Q: Which surface does this nanobody cover on its target, a CRM domain-containing protein from an Opitutae bacterium?

Target: MIPSTGKERRTLKSMAKVRTVDIKIGKKGLTENAIKEIKIVLERDKMIKVAFSQEKIKRAELVKTLEDSLNSTLIELVGKTATFVI

Starting binder: QVQLVESGGGLVQAGGSLRLSCAASGFTSDVWRMEWYRQAPGKEREGVASILAGGHGTRYADSVKGRFTISRDNAKNTVYLQMNSLKPEDTAVYYCNVFEVTEEDRLEEYWGQGTQVTVSA

Computed backbone of the complex, before any changes:
Amino acid sequence: MIPSTGKERRTLKSMAKVRTVDIKIGKKGLTENAIKEIKIVLERDKMIKVAFSQEKIKRAELVKTLEDSLNSTLIELVGKTATFVI
Amino acid sequence: QVQLVESGGGLVQAGGSLRLSCAASGFTSDVWRMEWYRQAPGKEREGVASILAGGHGTRYADSVKGRFTISRDNAKNTVYLQMNSLKPEDTAVYYCNVFEVTEEDRLEEYWGQGTQVTVSA
């Protein structure tokens, strides 16, 4: 999905700021079960906040995978947490 | 300092084609995502197309699928929008939008000043 406006984008970022982490991705990375859980939350809430245990380079790879595999959009990145929307 | 320079806009007859360019410079970190948006008079700005840093993972608004193609040239750090089969309803100011993941692990976005596309009947 392509975010439509600057106002809409600011609203989504504000919502992301107050949302608690929905799932933590451990050393095993994006397992089939993790992806299924992420899809459920995205479809239900249209937003998910994911925490990663991986270092920067590997973390970036996983974030790109979530964007592509789930047709989602990264709207916020703070340290090892990323927020996606659909 | 980050600079986005859009070009390629203009006046074209319906059914015609245009190619928009956005040259990006001044980034200190990897470019994460590049996008095109458009805004018609009296309407909200809407997303048109996006492309991830690797050059795959393209996305399009339903209204432009099959007619528009987003691409990028990493050597020139430039994103393109090839617009074919243009319609009067494609008339808008087209904006380049670029995202960077900074060294501080923050997602930052930058906007160009826009280029006018006018499609006459």
């Amino acid at each position: 999905m392509i975010p439509s406006t600057g106002k809409e984008r600011r609203t989504l970022k504000s919502m992301a700021k107050v949302r608690t982490v929905d799932i933590k991705i451990g050393k095993k990375g994006l397992t089939e079960n993790a992806i299924k859980e992420i899809k459920i939350v995205l479809e239900r809430d249209k937003m998910i906040k994911v925490a990663f245990s991986q270092e920067k380079i590997k973390r970036a790879e996983l974030v790109k995978t979530l964007e592509d595999s789930l047709n989602s959009t990264l709207i916020e990145l703070v340290g090892k947490t990323a927020t996606f929307v659909i | 300092q980050v600079q986005l320079v859009e070009s390629g806009g203009g006046l074209v007859q319906a059914g015609g084609s245009l190619r928009l360019s956005c040259a990006a410079s001044g980034f200190t970190s990897d470019v994460w995502r590049m996008e095109w948006y458009r805004q018609a008079p009296g309407k909200e700005r809407e997303g048109v197309a996006s492309i991830l840093a690797g050059g795959h993972g393209t996305r399009y608004a339903d209204s432009v699928k099959g007619r528009f193609t987003i691409s990028r040239d990493n050597a020139k750090n430039t994103v393109y929008l090839q617009m074919n089969s243009l319609k009067p309803e494609d008339t808008a100011v087209y904006y380049c939008n670029v995202f960077e993941v900074t060294e501080e692990d923050r997602l930052e976005e930058y906007w160009g000043q826009g280029t006018q596309v006018t499609v006459s009947a």

A: It covers the target's N-terminal stretch through R9, the helix carrying K56, K64 and E67, and the strand around L74 and L77. Numbering is sequential along each chain, without an antibody scheme. All structures and binding changes here are computed, and none has been checked by measurement.

Q: The first trial is S29V+R106E. The binder's S29 has no steady target contact, and its R106 grazes target L77. What happens?

A: The pair ranks worse than the start. V29 makes no steady contact either and E106 still grazes L77, so the contacts leave the drop unexplained.

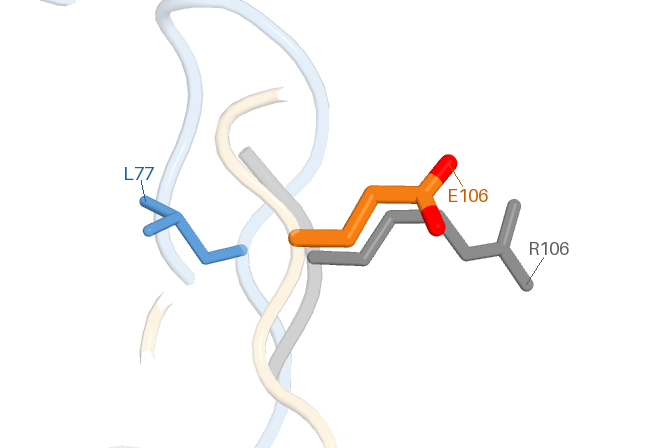
R106E near target L77, with the old side chain gray, the new one orange and target residues blue. Throughout, dashed lines are the polar contacts of just the one model drawn; some don't hold up in repeat predictions, and the text doesn't count them.

Q: What about D105K? In CDR3, D105 forms salt bridges with target K56 and R59 and rests against G79.

A: It is predicted to be very damaging, and no reliable pose emerges. Lysine probably turns attraction to those basic residues into repulsion.

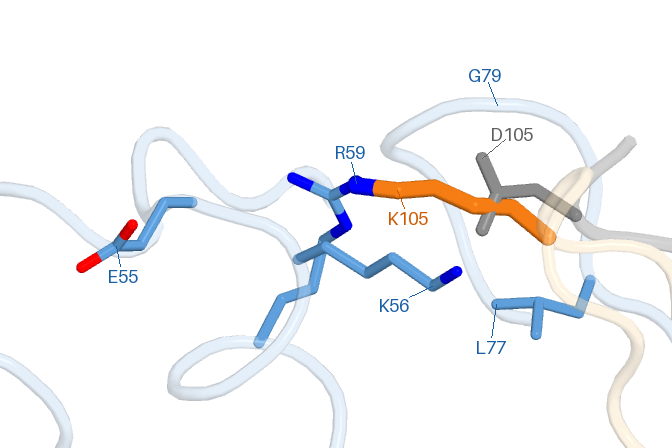
D105K with target K56, R59 and G79.

Q: G47L changes a framework glycine that brushes target I2, P3 and S4. How does it fare?

A: It ranks worse. L47 packs against I2 and forms a backbone hydrogen bond with S4, so added contacts alone do not ensure improvement.

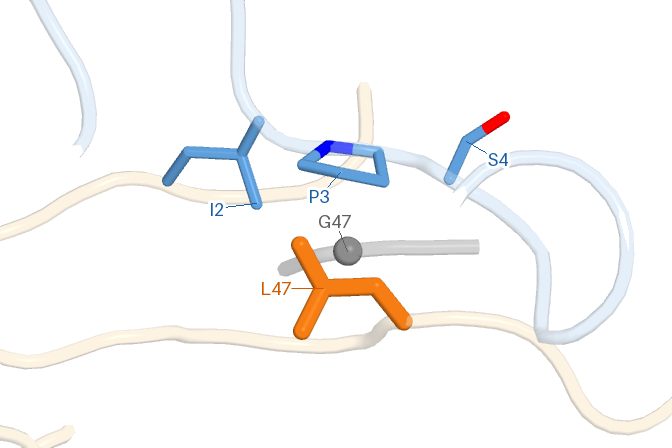
G47L beside target I2, P3 and S4.

Q: And D30E, at a CDR1 position with no lasting target contact?

A: This is expected to help, and it becomes the running best. E30 forms a salt bridge with target K64, presumably because glutamate reaches one carbon farther.

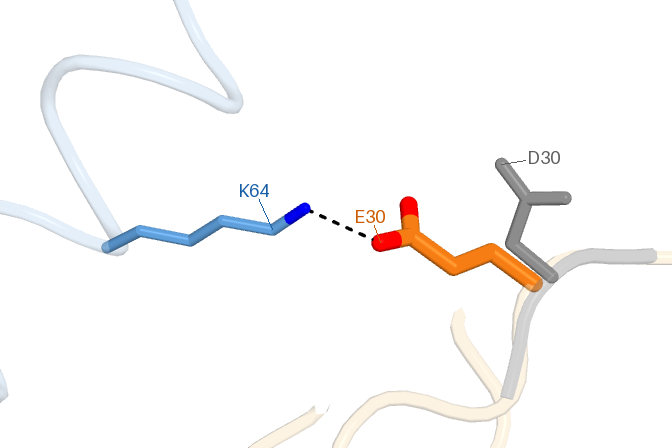
D30E with target K64.

Q: Next is S50T+L107K. S50 in CDR2 skims target I2, while L107 in CDR3 packs against L74 and I75.

A: Together they rank far worse, without a dependable pose. A charge on that hydrophobic patch is a plausible cause, but neither substitution is isolated.

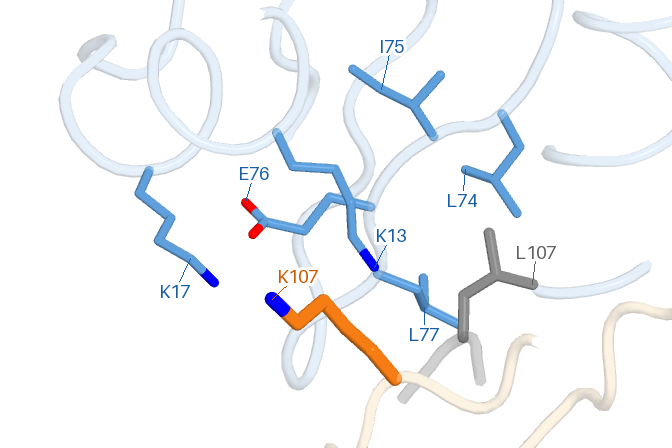
L107K, overlaid on the earlier pose, near target L74 and I75.

Q: What does R106E do alone? In the running best, R106 lies near the like-charged target K17.

A: It is predicted to hurt. E106 only grazes target L77, and although binder E109 gains a salt bridge to K13, removing the apparent repulsion brings no net benefit. The reason is unclear.

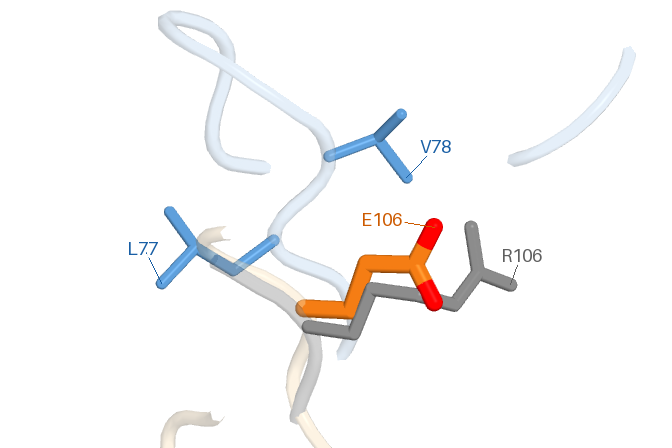
R106E near target L77 and V78.

Q: E109D shortens a CDR3 acid that pairs with target R9. Does length matter?

A: The substitution is predicted to be tolerated, ranking about level, and is not carried forward. D109 keeps the salt bridge, suggesting that either acid can serve.

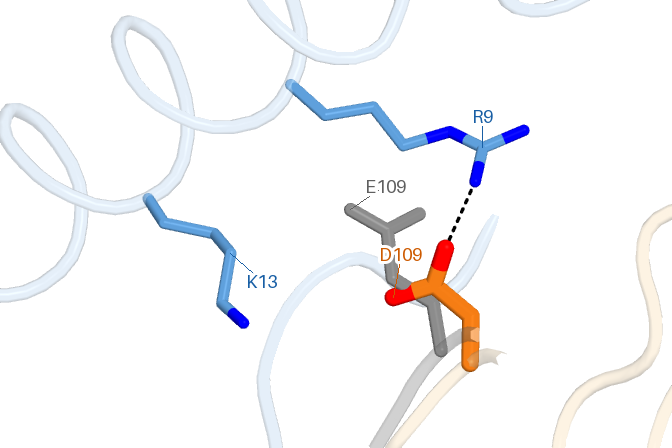
E109D with target R9 and K13.

Q: How about S50N, where the serine only skims target I2?

A: It ranks better and is kept. N50 hydrogen-bonds to the target's M1 backbone and packs against P3, while binder A53 gains contact with K64. The longer amide may help hold the target's N-terminus.

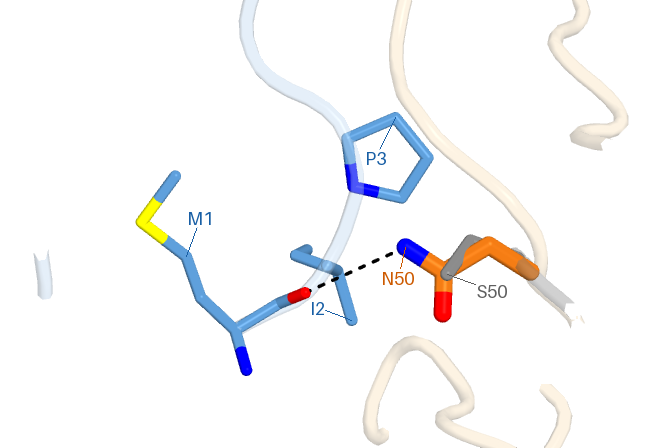
S50N beside target M1, I2 and P3.

Q: R106Q replaces the arginine, now lightly touching target L77, with a neutral residue. The result?

A: This ranks worse. Q106 touches L77 just as lightly, and binder E109 loses its packing against R9. Arginine outranks both replacements, though its direct contacts do not show why.

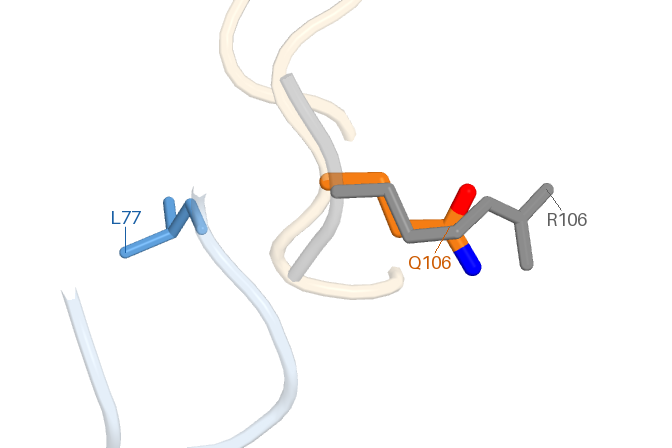
R106Q near target L77.

Q: D105G removes the side chain that pairs with target K56 and R59 and lies against G79. What follows?

A: It is predicted to be damaging. G105 merely brushes target L77, V78 and G79. Binder E103 gains a backbone hydrogen bond to K56, which apparently cannot replace the salt bridges.

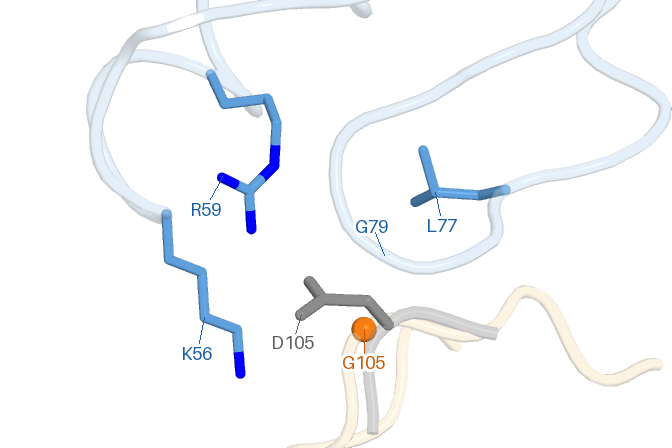
D105G with target K56, R59 and G79.

Q: What of L52Y, in CDR2, where leucine packs against target E67?

A: The variant ranks far worse. Y52 packs against E67 and hydrogen-bonds to it, but binder W32 loses contact with A60, and binder A53 with K64. The ring may disturb how these loops sit on the helix.

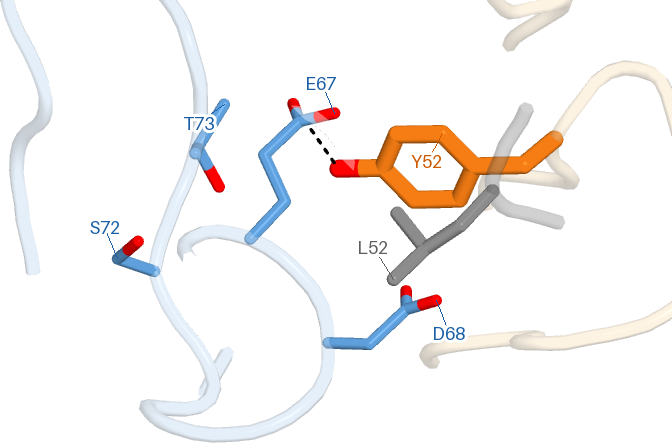
L52Y near target E67 and D68.

Q: Consider G47N+E109H. G47 brushes target I2 and P3, while E109 packs against R9 and now has salt bridges to R9 and K13.

A: The combination is expected to hurt badly, and its pose is uncertain. Losing the acid could explain this, but position 47 may contribute too.

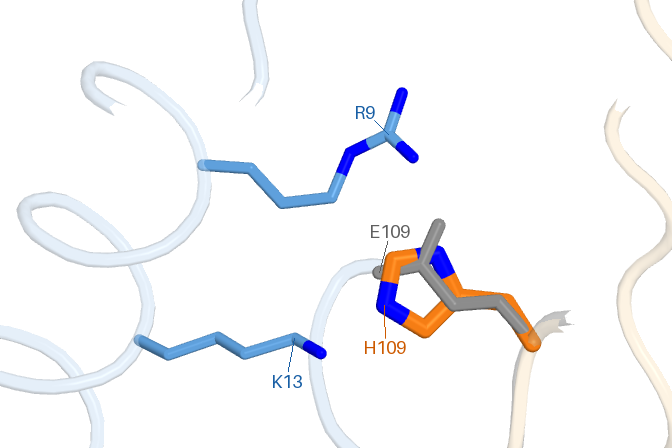
E109H, overlaid on the earlier pose, with target R9 and K13.

Q: And L52T+G54S? L52 rests on target E67, and G54, also in CDR2, just reaches K64.

A: The pair is predicted to be advantageous and becomes the running best. T52 and S54 both hydrogen-bond to target D68, and binder R33 gains packing against T73. Small hydroxyl side chains plausibly suit this carboxylate, though their separate contributions are unknown.

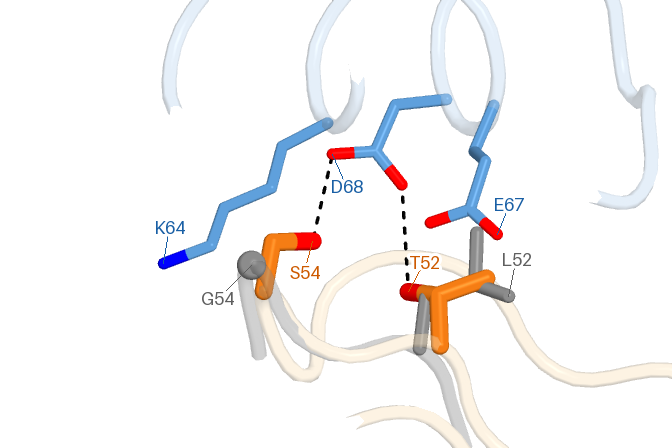
L52T+G54S with target K64, E67 and D68.

Q: V48I enlarges a framework residue in faint contact with target I2. Any effect?

A: The ranking is essentially unchanged, so valine stays. I48 makes the same faint contact.

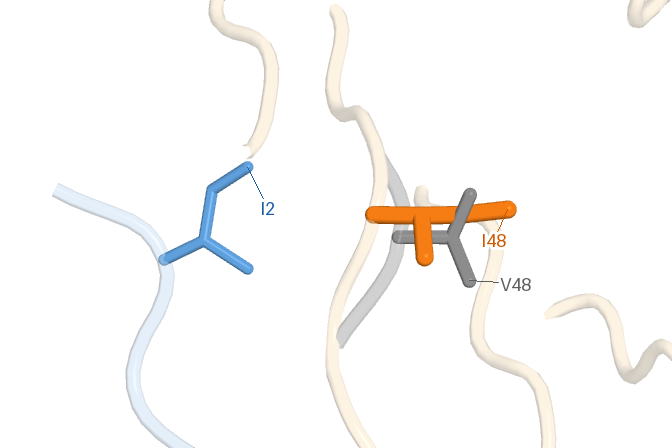
V48I near target I2.

Q: What happens with V101E, where the CDR3 valine packs against target L77?

A: It ranks far worse. E101 keeps that contact and adds a salt bridge to K56, but binder W32 loses its hold on E67, and binder R33 its packing on T73. A charge here may shift the binder unfavorably.

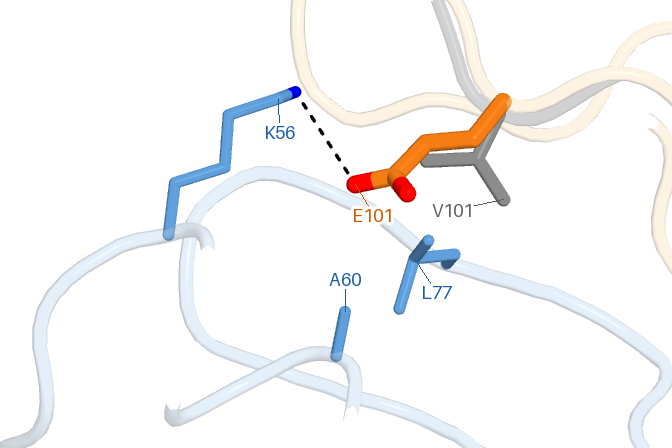
V101E with target K56, A60 and L77.

Q: L107F puts a ring where leucine meets target L74 and I75. How does that rank?

A: Far worse than the running best. F107 extends its packing to L77, yet the same W32 and R33 contacts disappear. The extra bulk probably nudges the binder out of position.

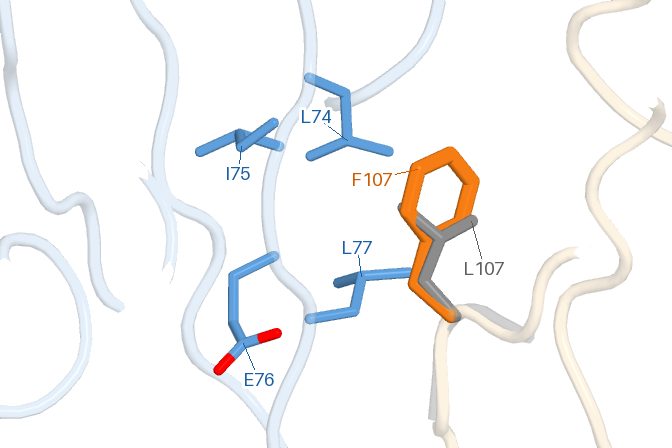
L107F against target L74, I75 and L77.

Q: What does D105G do in the current design? Besides pairing with target K56 and R59, D105 now both packs against G79 and shares a backbone hydrogen bond with it.

A: Here it is predicted to be severely damaging. G105 only skims K56, L77 and V78, and binder R106 loses its packing on V78. The larger penalty may reflect this loop having more contacts to lose.

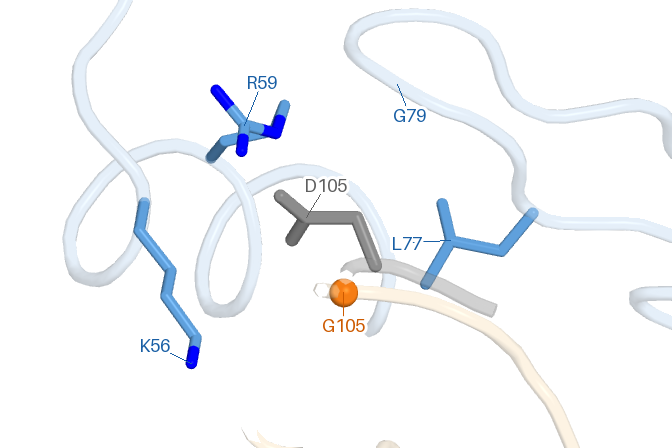
D105G beside target K56, R59, L77 and G79.

Q: How about N97P, at the base of CDR3, where asparagine hydrogen-bonds to target R9?

A: It is expected to hurt. P97 has no steady target contact. Proline cannot make that side-chain bond and may also strain the backbone.

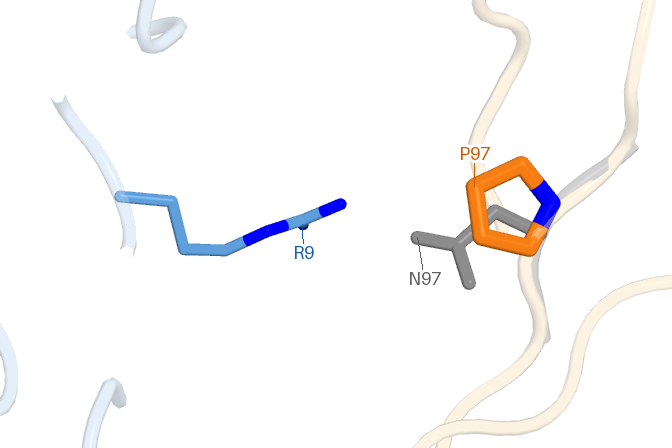
N97P near target R9.

Q: And S29G, where the CDR1 serine has no persistent target contact?

A: It ranks better and is carried forward. G29 has no such contact either. Glycine might let the loop settle more easily, but the contacts offer no explanation.

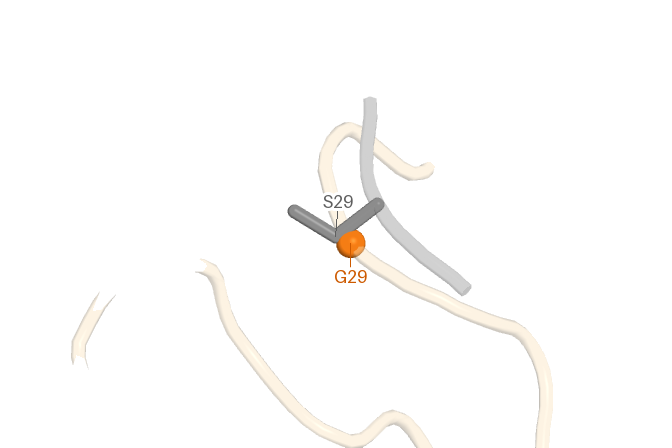
S29G, with no target residue close enough to draw.

Q: Which design is best overall?

A: The one carrying S29G+D30E+S50N+L52T+G54S. It ranks far better than the start, and its interface is predicted with confidence.

Final binder: QVQLVESGGGLVQAGGSLRLSCAASGFTGEVWRMEWYRQAPGKEREGVANITASGHGTRYADSVKGRFTISRDNAKNTVYLQMNSLKPEDTAVYYCNVFEVTEEDRLEEYWGQGTQVTVSA

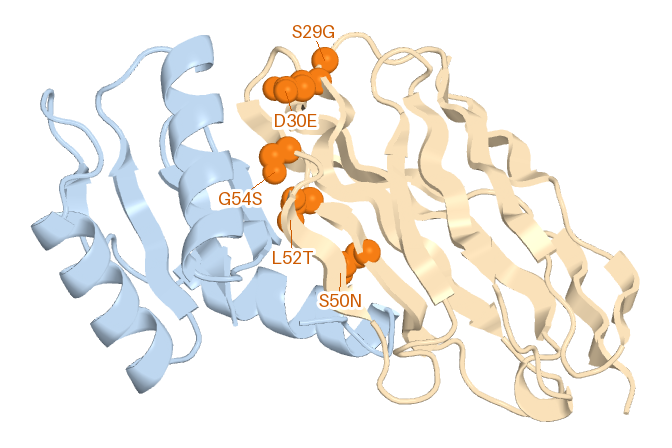
The final complex, with the target pale blue, the binder pale orange and the changed side chains as orange spheres.

Q: What does this target want from a binder?

A: The predictions favor acids facing its basic residues: binder D105 for target K56 and R59, E30 for K64, and an acid at 109 for R9, which binder E35, Y37 and N97 also engage. On the target's hydrophobic strand, they favor modest aliphatic side chains, with V101 against L77 and L107 against L74 and I75. Binder W32 and R33, never substituted, span the helix and strand, and both engage E67.

The small hydroxyl pair T52 and S54 suits target D68. Asparagine is favored at binder position 50, although its N-terminal contacts are not evident in the final model. Glycine at 29 and 47 and arginine at 106 are preferred for less clear reasons.

The predictions argue against removing or reversing the charge at binder position 105, aromatic rings at 52 or 107, glutamate at 101 and proline at 97. A new contact is not enough, especially when it comes at the expense of W32's grip on the helix.